The binder covers a mostly helical patch on FAD assembly factor SdhE from Rhodospirillales. The patch includes a short loop and mixes hydrophobic side chains with polar and charged ones. The binder is a nanobody, numbered sequentially along its chain, whose variable loops are CDR1, CDR2 and CDR3.

Target sequence: MTRADTPPSSPDGLPPDGPTREARVKRLKFRSGHRGTKELDILFGAFAERHLDGMAAAELDAFERLLDLPDLEVYDWISGAAEPPAGPVGALVARIRAFRFRPEV

Starting binder: QVQLVESGGGLVRPGGSLRLSCAASGSISDFKFVGWYRQAPGKQRELVARILDDGSTNYADSVKGRFTISRDNAKNAVYLQMNSLKPEDTAVYYCNAVPKGLSLENYWGQGTQVTVSS

Predicted starting complex, target first:
Amino acid sequence: MTRADTPPSSPDGLPPDGPTREARVKRLKFRSGHRGTKELDILFGAFAERHLDGMAAAELDAFERLLDLPDLEVYDWISGAAEPPAGPVGALVARIRAFRFRPEV
Amino acid sequence: QVQLVESGGGLVRPGGSLRLSCAASGSISDFKFVGWYRQAPGKQRELVARILDDGSTNYADSVKGRFTISRDNAKNAVYLQMNSLKPEDTAVYYCNAVPKGLSLENYWGQGTQVTVSS
């Protein structure tokens, strides 16, 4: 229980004895930038870099489910062409959509 | 401000054909994808077909082999050829477009009614 707050020492950034969260976040960041659609890769990659480190486990679960869905379905939700599902996945869609709303100065 | 106007809907007997048109006020080469959705009374709006900027297409399973989406850049229009129509295809059909780039806005036409009935 009293494991020290130690930064990662390995090349991939994972701690030797606690790989579950940091390894998961790293893999989700990678998957976010490699969905297969240029616009979604950029959007999800940037969102993941900005927000995944701060997500609770339940929110990471929802994010992973969102990454498992087909790009065109997700694109429909982000663009507003279709309504996203209710619940945590839909809440993430709303956050990701808002993340791309840039005040064009 | 993209405006989309559908046309070509109407009443047709089962087994018949219709061709829907969607005219856009902006250049259709500026869209990531353009496509068709439909909504029957009491049901959620569903994807029918779309064509992406690279020319690839995506169809709902219920229309594969019967419907064909195409685009005509010179006329700034997108078409849905609907063959072998069934009563289950009865719906309002909407043109939809999403521009290229990261704005991720989407635009809708007002819809055109398609009714397949004896």
């Amino acid at each position: 229980m009293t494991r020290a707050d130690t930064p990662p020492s390995s090349p991939d950034g994972l701690p030797p004895d606690g790989p579950t969260r940091e390894a998961r976040v790293k893999r989700l960041k990678f998957r976010s930038g490699h969905r297969g659609t240029k616009e979604l890769d950029i959007l999800f990659g940037a969102f993941a870099e900005r927000h995944l480190d701060g997500m609770a486990a339940a929110e990471l679960d929802a994010f992973e489910r969102l990454l498992d869905l087909p790009d065109l379905e997700v694109y429909d939700w982000i663009s507003g062409a279709a309504e996203p599902p209710a619940g945590p996945v839909g809440a993430l869609v709303a956050r990701i959509r808002a993340f791309r709303f840039r005040p064009e100065v | 401000q993209v405006q989309l106007v559908e046309s070509g809907g109407g009443l047709v007997r089962p087994g018949g054909s219709l061709r829907l048109s969607c005219a856009a006020s902006g250049s259709i080469s500026d869209f990531k994808f353009v496509g068709w959705y439909r909504q029957a009374p009491g049901k959620q709006r569903e994807l029918v077909a779309r064509i992406l900027d690279d020319g690839s297409t995506n169809y709902a399973d219920s229309v594969k082999g019967r419907f064909t989406i195409s685009r005509d850049n010179a006329k700034n229009a997108v078409y849905l050829q609907m063959n072998s129509l069934k009563p289950e295809d009865t719906a309002v059909y909407y043109c939809n477009a999403v521009p290229k780039g990261l704005s991720l806005e989407n635009y809708w036409g007002q819809g055109t009614q398609v009714t397949v009935s004896s």

All structures and binding outcomes here are computed predictions, not measurements. Each step mutates the incumbent, the best design so far, and is judged against it. Mutations carry forward only when the variant becomes the incumbent.

## Step 1: D54->G

The starting binder has no reliable placement on the target, so its contacts are unknown. What does D54->G, which removes an acidic side chain from CDR2, do?

Result: The modelled interaction is about the same, and the starting design stays. Placement remains uncertain, leaving no contacts to interpret.

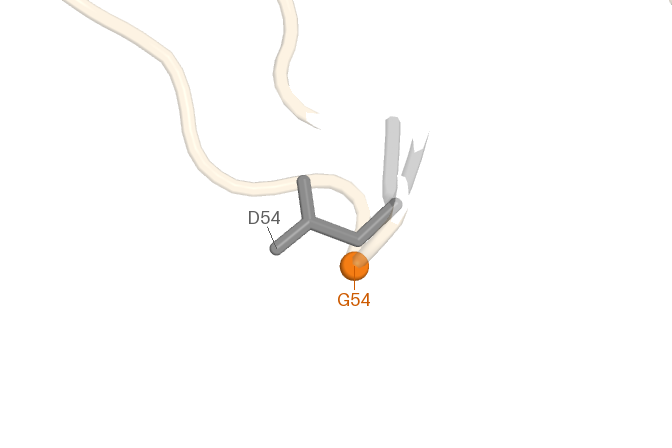
Binder mutation D54->G has no target residue near enough to draw; close-ups show old side chains in gray, new ones in orange and target residues in blue. Only one of the repeated predictions is pictured each time, with dashes for its possible hydrogen bonds; the text follows the consensus of the predictions, so the two can differ.

## Step 2: N58->G and L104->T

With neither residue's contacts known, what comes of pairing N58->G in CDR2 with L104->T in CDR3?

Result: The modelled interaction gets weaker, and both mutations are dropped. The binder still has no clear position, and neither change can be singled out.

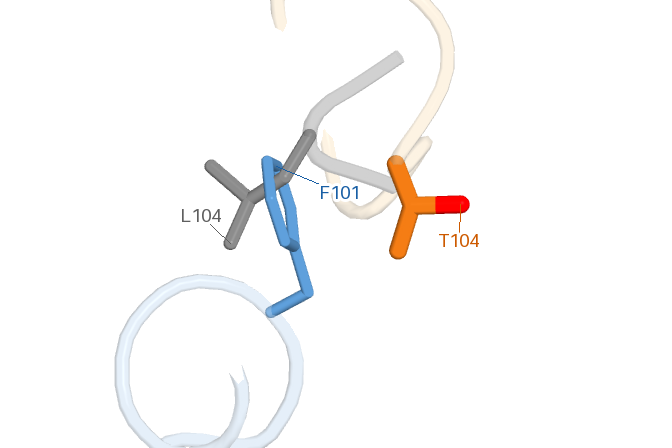
Binder mutation L104->T appears near target F101, with the old binder laid onto the new pose.

## Step 3: R50->P

Binder R50 in CDR2 also has no assignable partner. How does R50->P, trading a flexible, positive side chain for a rigid ring, fare?

Result: It is predicted to destabilize the complex, so arginine stays. Lost charge or a constrained backbone could be responsible, but there is no trustworthy pose to tell.

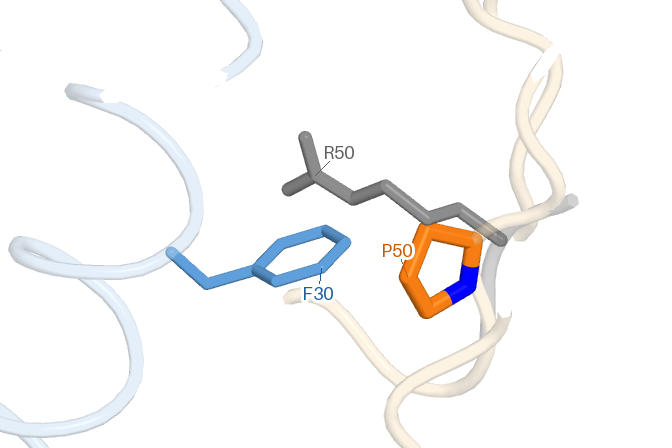
Binder mutation R50->P is shown near target F30, with the old binder superimposed on the new pose.

## Step 4: G101->D

Binder G101 lies in CDR3, its contacts likewise unknown. What happens when G101->D gives it an acidic side chain?

Result: The modelled interaction gets stronger, and the variant becomes the incumbent. The binder now takes a defined pose, although its D101 makes no consistent target contact. The benefit may be indirect, perhaps through the shape of the loop.

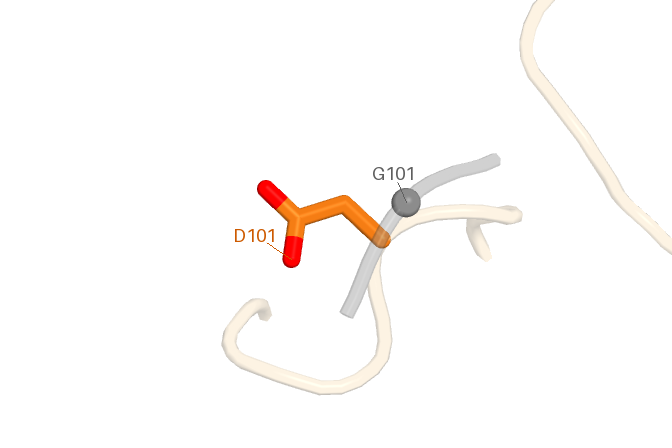
Binder mutation G101->D is shown with no target residue in drawing range.

## Step 5: L102->G

Binder L102 in CDR3 rests against target E39, Y75 and I78, and makes a backbone hydrogen bond to target R100. What follows when L102->G removes its side chain?

Result: The modelled interaction gets much weaker, and the mutation is discarded. The defined pose disappears, suggesting that this incumbent relies on the leucine as a hydrophobic anchor.

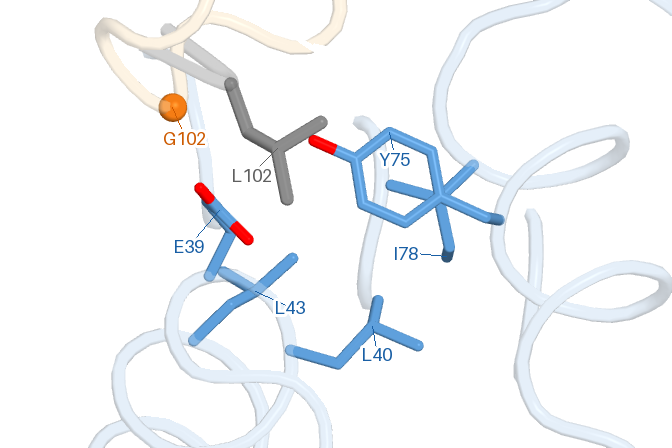
Binder mutation L102->G is laid onto the earlier pose, among target E39, L40, L43, Y75 and I78.

## Step 6: L104->F

Binder L104 in CDR3 only grazes target R100. What does an aromatic ring, introduced by L104->F, do here?

Result: It is predicted to stabilize the complex greatly and is carried forward. The pose shifts, and binder F104 nestles against target E39, L40, L43, Y75, I78 and S79. Burying a broad ring on this largely hydrophobic surface probably drives the gain.

Elsewhere, binder F33 meets target L72, binder N106 hydrogen bonds to target S79, and binder L102 trades target Y75 for I42. Binder V98 loses its packing against target Y75 and S79.

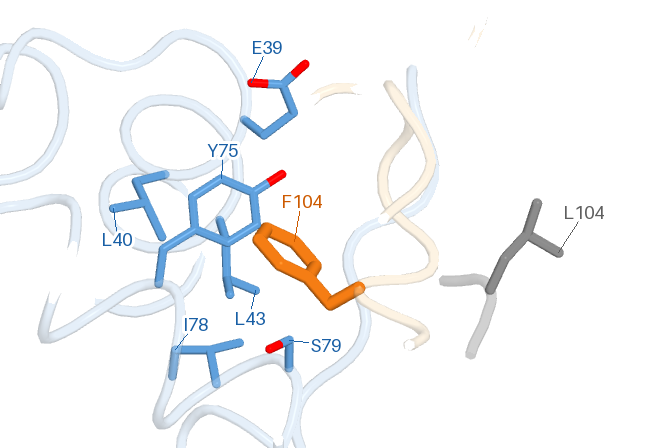
Binder mutation L104->F is shown among target E39, L40, L43, Y75, I78 and S79, with the old binder laid onto the new pose.

## Step 7: K100->R

Binder K100 in CDR3 brushes target E39. Does K100->R, which keeps the positive charge, make a difference?

Result: The modelled interaction strengthens, and the mutation joins the incumbent. Binder R100 still only brushes target E39. Its broader charged group may suit that acidic neighbor, but the contacts do not explain the gain.

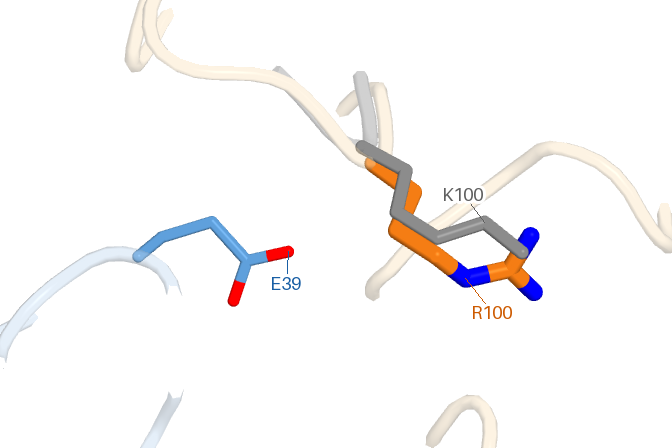
Binder mutation K100->R is shown beside target E39.

## Step 8: F33->V and V98->T

Binder F33 in CDR1 lies against target L72 and Y75, while binder V98 in CDR3 just reaches that tyrosine. What do F33->V and V98->T do together?

Result: The pair is predicted to destabilize the complex severely and is dropped. Both new residues contact target Y75, but binder V33 misses target L72, which binder R50 now meets. Binder N106 exchanges its hydrogen bond to target S79 for packing and leaves target A81. Losing the ring or adding polarity could each be costly; this step cannot separate them.

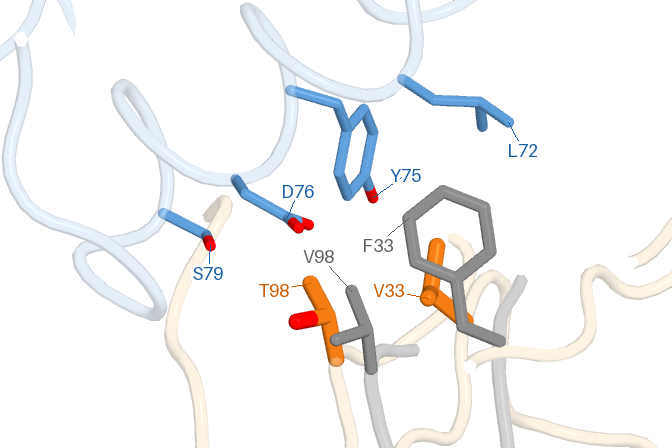
Binder mutations F33->V and V98->T appear with target L72, Y75, D76 and S79.

## Step 9: D101->K

Binder D101 now makes glancing contact with target E39 and Y75. What is the effect of reversing its charge with D101->K?

Result: The modelled interaction becomes far weaker, so aspartate stays. Binder K101 skims target E39, while binder V98 and N106 gain packing against target Y75 and S79, respectively. These contacts do not account for the loss, which fits an indirect role for aspartate.

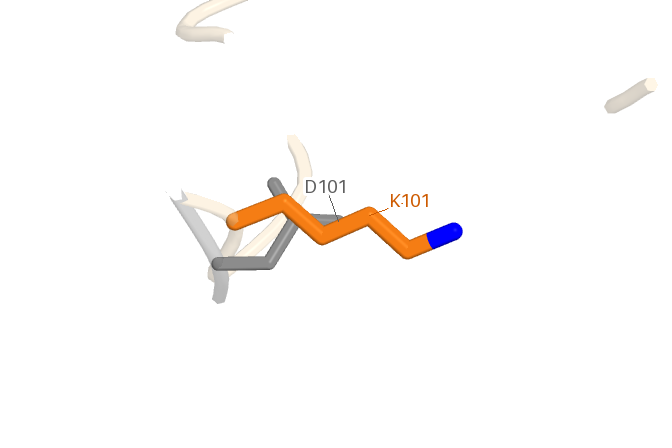
Binder mutation D101->K is shown with no target residue close enough to include.

## Step 10: D101->A and S103->K

In CDR3, binder D101 lightly touches target E39 and Y75, and binder S103 grazes target R100. How do D101->A and S103->K fare?

Result: A large destabilization of the complex is predicted, and neither is kept. Binder A101 retains the light contacts, and binder K103 makes a backbone hydrogen bond to target R100. Binder Y37 also hydrogen bonds to target D76, and binder V98 meets target Y75. Losing aspartate may outweigh these additions, though the lysine could also be at fault.

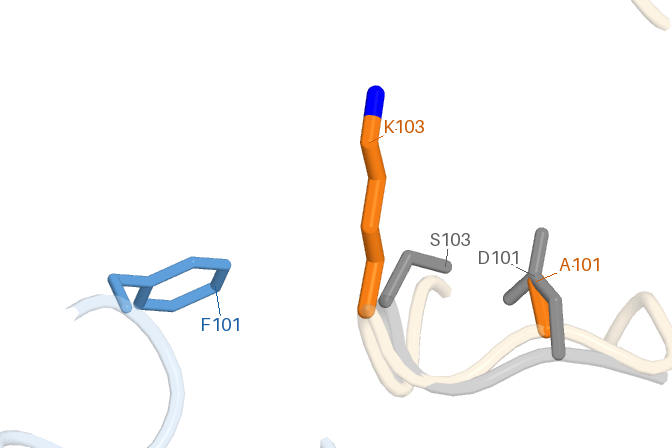
Binder mutations S103->K and D101->A are shown with target F101.

## Step 11: R50->G and L102->I

Binder R50 forms a salt bridge with target D76, and binder L102 sits against target E39 and I42. What happens with R50->G and L102->I?

Result: The modelled interaction weakens sharply, and the incumbent stands. The variant cannot be placed reliably. Removing the salt bridge is a plausible cause, but isoleucine's different branching may contribute.

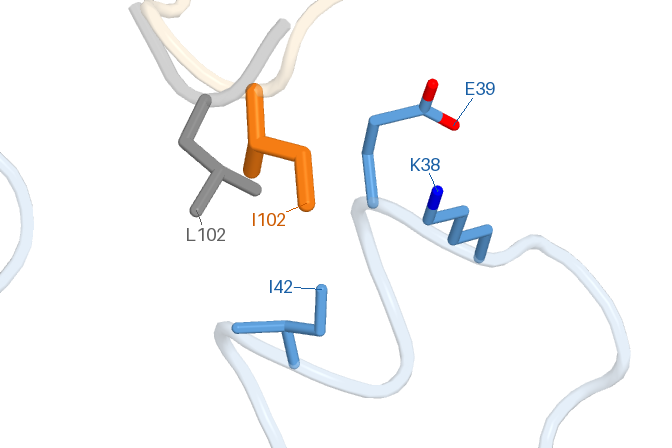
Binder mutation L102->I is laid onto the earlier pose, near target K38, E39 and I42.

## Step 12: R50->E

What does R50->E do on its own, making the binder's salt bridge partner for target D76 negative?

Result: It is predicted to destabilize the complex greatly and is rejected. No dependable pose remains, and glutamate would probably repel target D76. Together with the proline and glycine variants, this suggests a preference for arginine here.

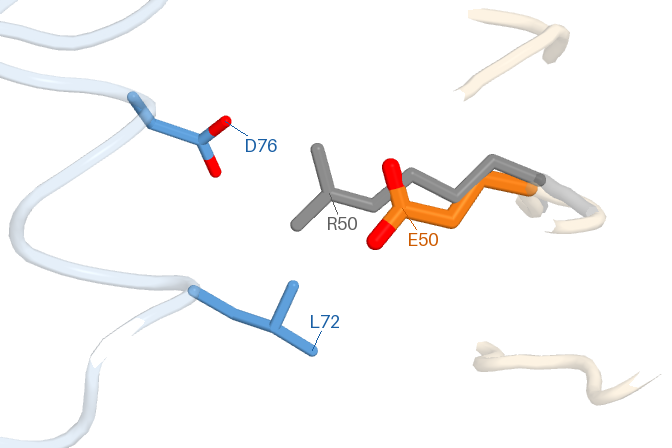
Binder mutation R50->E is superimposed on the earlier pose, beside target L72 and D76.

## Step 13: L102->M

Binder L102 contacts target E39 and I42. How does L102->M, which supplies a longer, unbranched hydrophobic side chain, compare?

Result: The modelled interaction is essentially unchanged, so leucine stays. Binder M102 keeps both contacts and adds target L43. Extra packing here seems to offer little with binder F104 in place.

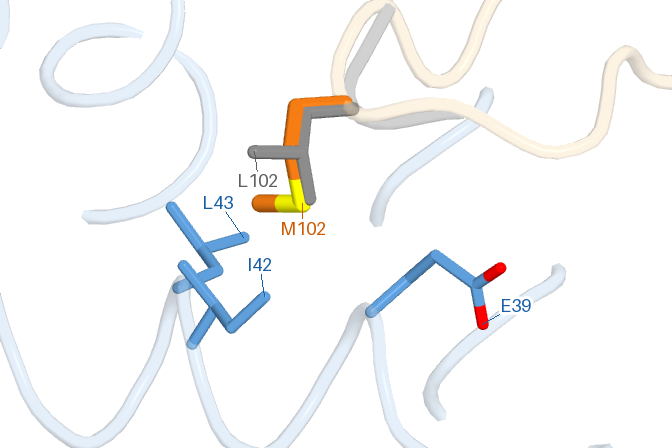
Binder mutation L102->M appears with target E39, I42 and L43.

## Step 14: L102->G and N106->L

Binder L102 lies against target E39 and I42. Binder N106, also in CDR3, hydrogen bonds to target S79, including its backbone, and rests on target A81. What comes of L102->G with N106->L?

Result: The pair is predicted to stabilize the complex, and both enter the incumbent. Binder G102 only grazes target E39, while binder L106 contacts target A81 without the hydrogen bonds. Binder F33 moves from target L72 to A81, binder V98 meets target S79, and binder R100 settles against target E39. Binder K32 loses its packing and salt bridge with that glutamate.

Neither mutation can take sole credit. Unlike in step 5, glycine is tolerated, probably because binder F104 now fills the anchoring role.

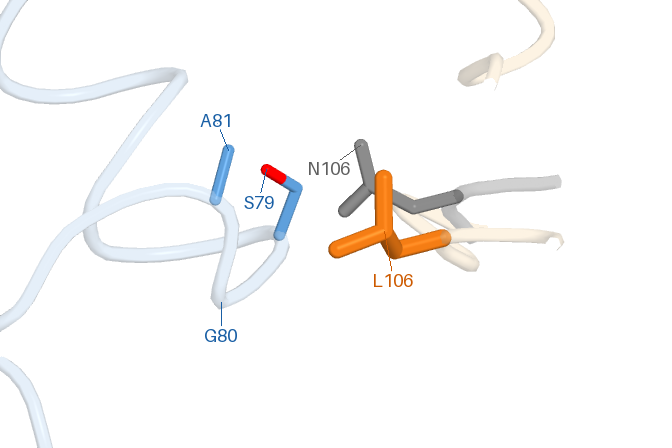
Binder mutation N106->L is shown beside target S79, G80 and A81.

## Step 15: K32->S

Binder K32 in CDR1 leans against target Y75. What does shortening it with K32->S do?

Result: The modelled interaction gets much weaker, and lysine is retained. The pose becomes uncertain. Lysine's long hydrocarbon stem can lie along an aromatic ring, a contact serine is probably too short to make, and its charge may matter too.

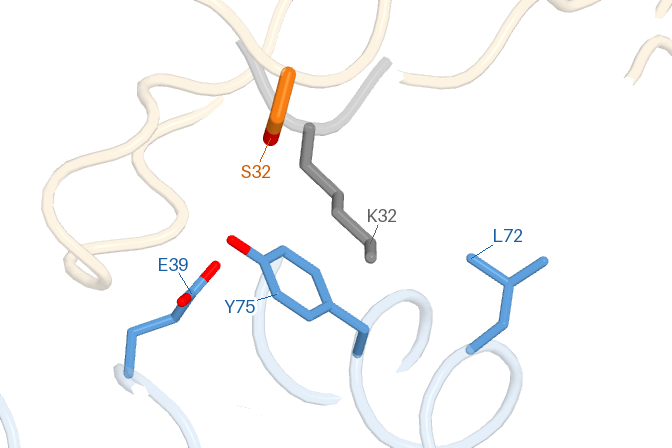
Binder mutation K32->S is laid onto the earlier pose, near target E39, L72 and Y75.

## Step 16: K32->L and L106->N

Binder K32 contacts target Y75, and binder L106 contacts target A81. What if K32->L is combined with the reversal L106->N?

Result: The combination is predicted to destabilize the complex severely and is discarded. Again there is no reliable placement. Hydrophobicity alone may not replace lysine, though the second mutation clouds that reading.

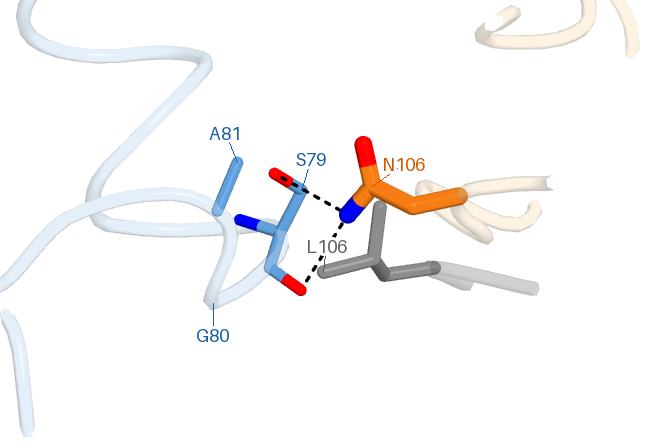
Binder mutation L106->N is shown with target S79, G80 and A81.

## Step 17: V98->D and L106->N

Binder V98 rests against target S79, and binder L106 against target A81. How do the polar replacements V98->D and L106->N fare?

Result: The modelled interaction is far weaker, and both are dropped. Binder D98 and Y37 touch and hydrogen bond to target Y75 and D76, respectively, while binder N106 scarcely reaches target S79. Binder F33 moves from target A81 to Y75, and binder R100 loses its packing with target E39. Stripping water from aspartate may cost more than the new bonds repay, but neither mutation is isolated.

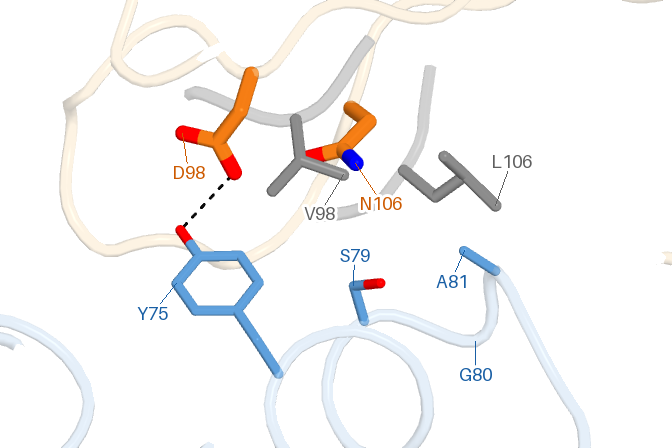
Binder mutations V98->D and L106->N appear with target Y75, S79, G80 and A81.

## Step 18: V98->W

What happens when V98->W replaces the binder's compact valine, which lies against target S79, with a large aromatic side chain?

Result: It is predicted to destabilize the complex greatly, so valine stays. The binder loses its defined pose, possibly because tryptophan is too bulky for this space.

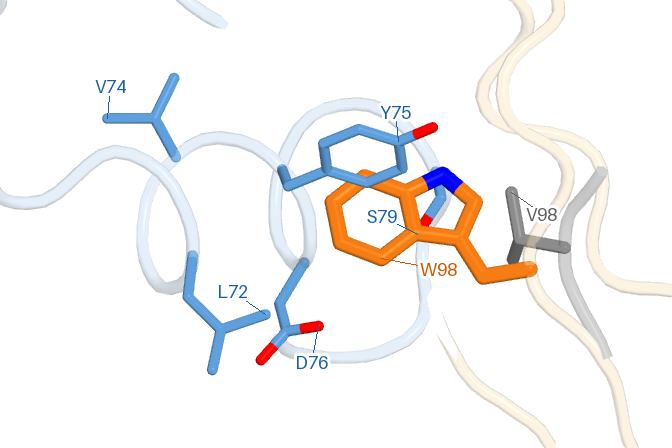
Binder mutation V98->W is laid onto the earlier pose, among target L72, V74, Y75, D76 and S79.

## What this target wants

The best design is the incumbent from step 14, carrying K100->R, G101->D, L102->G, L104->F and N106->L. Its interface is confidently predicted, and its modelled interaction is far stronger than that of the starting binder.

Final binder: QVQLVESGGGLVRPGGSLRLSCAASGSISDFKFVGWYRQAPGKQRELVARILDDGSTNYADSVKGRFTISRDNAKNAVYLQMNSLKPEDTAVYYCNAVPRDGSFELYWGQGTQVTVSS

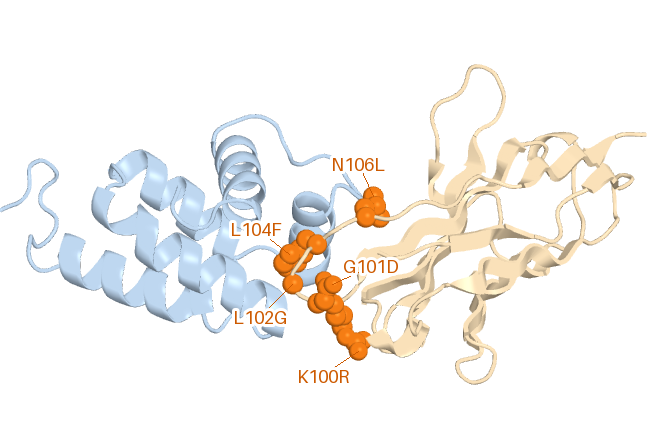
The final complex shows the target in pale blue and the binder in pale orange, with side chains that differ from the start as orange spheres.

The predictions favor an aromatic anchor at binder position 104, where phenylalanine meets target E39, L40, L43, Y75, I78 and R100. Around it, they favor long, positive binder side chains: R50 bridging to target D76, K32 along target Y75, and R100 against target E39. Aspartate is preferred at binder position 101 despite little direct contact.

Hydrophobic binder residues complete the modelled interface, with F33 and L106 on target A81, the untested L52 on target L72, and a compact V98 on target S79. Binder S103 adds a backbone hydrogen bond to target R100. Binder position 102 can be glycine when F104 and L106 are present.

In the binder, the predictions disfavor replacing K32, R50 or D101, putting bulk at position 98, and removing a hydrophobic anchor before another is available. Polar residues at 98 and a smaller residue at 33 also look unfavorable, although they are tested only in pairs.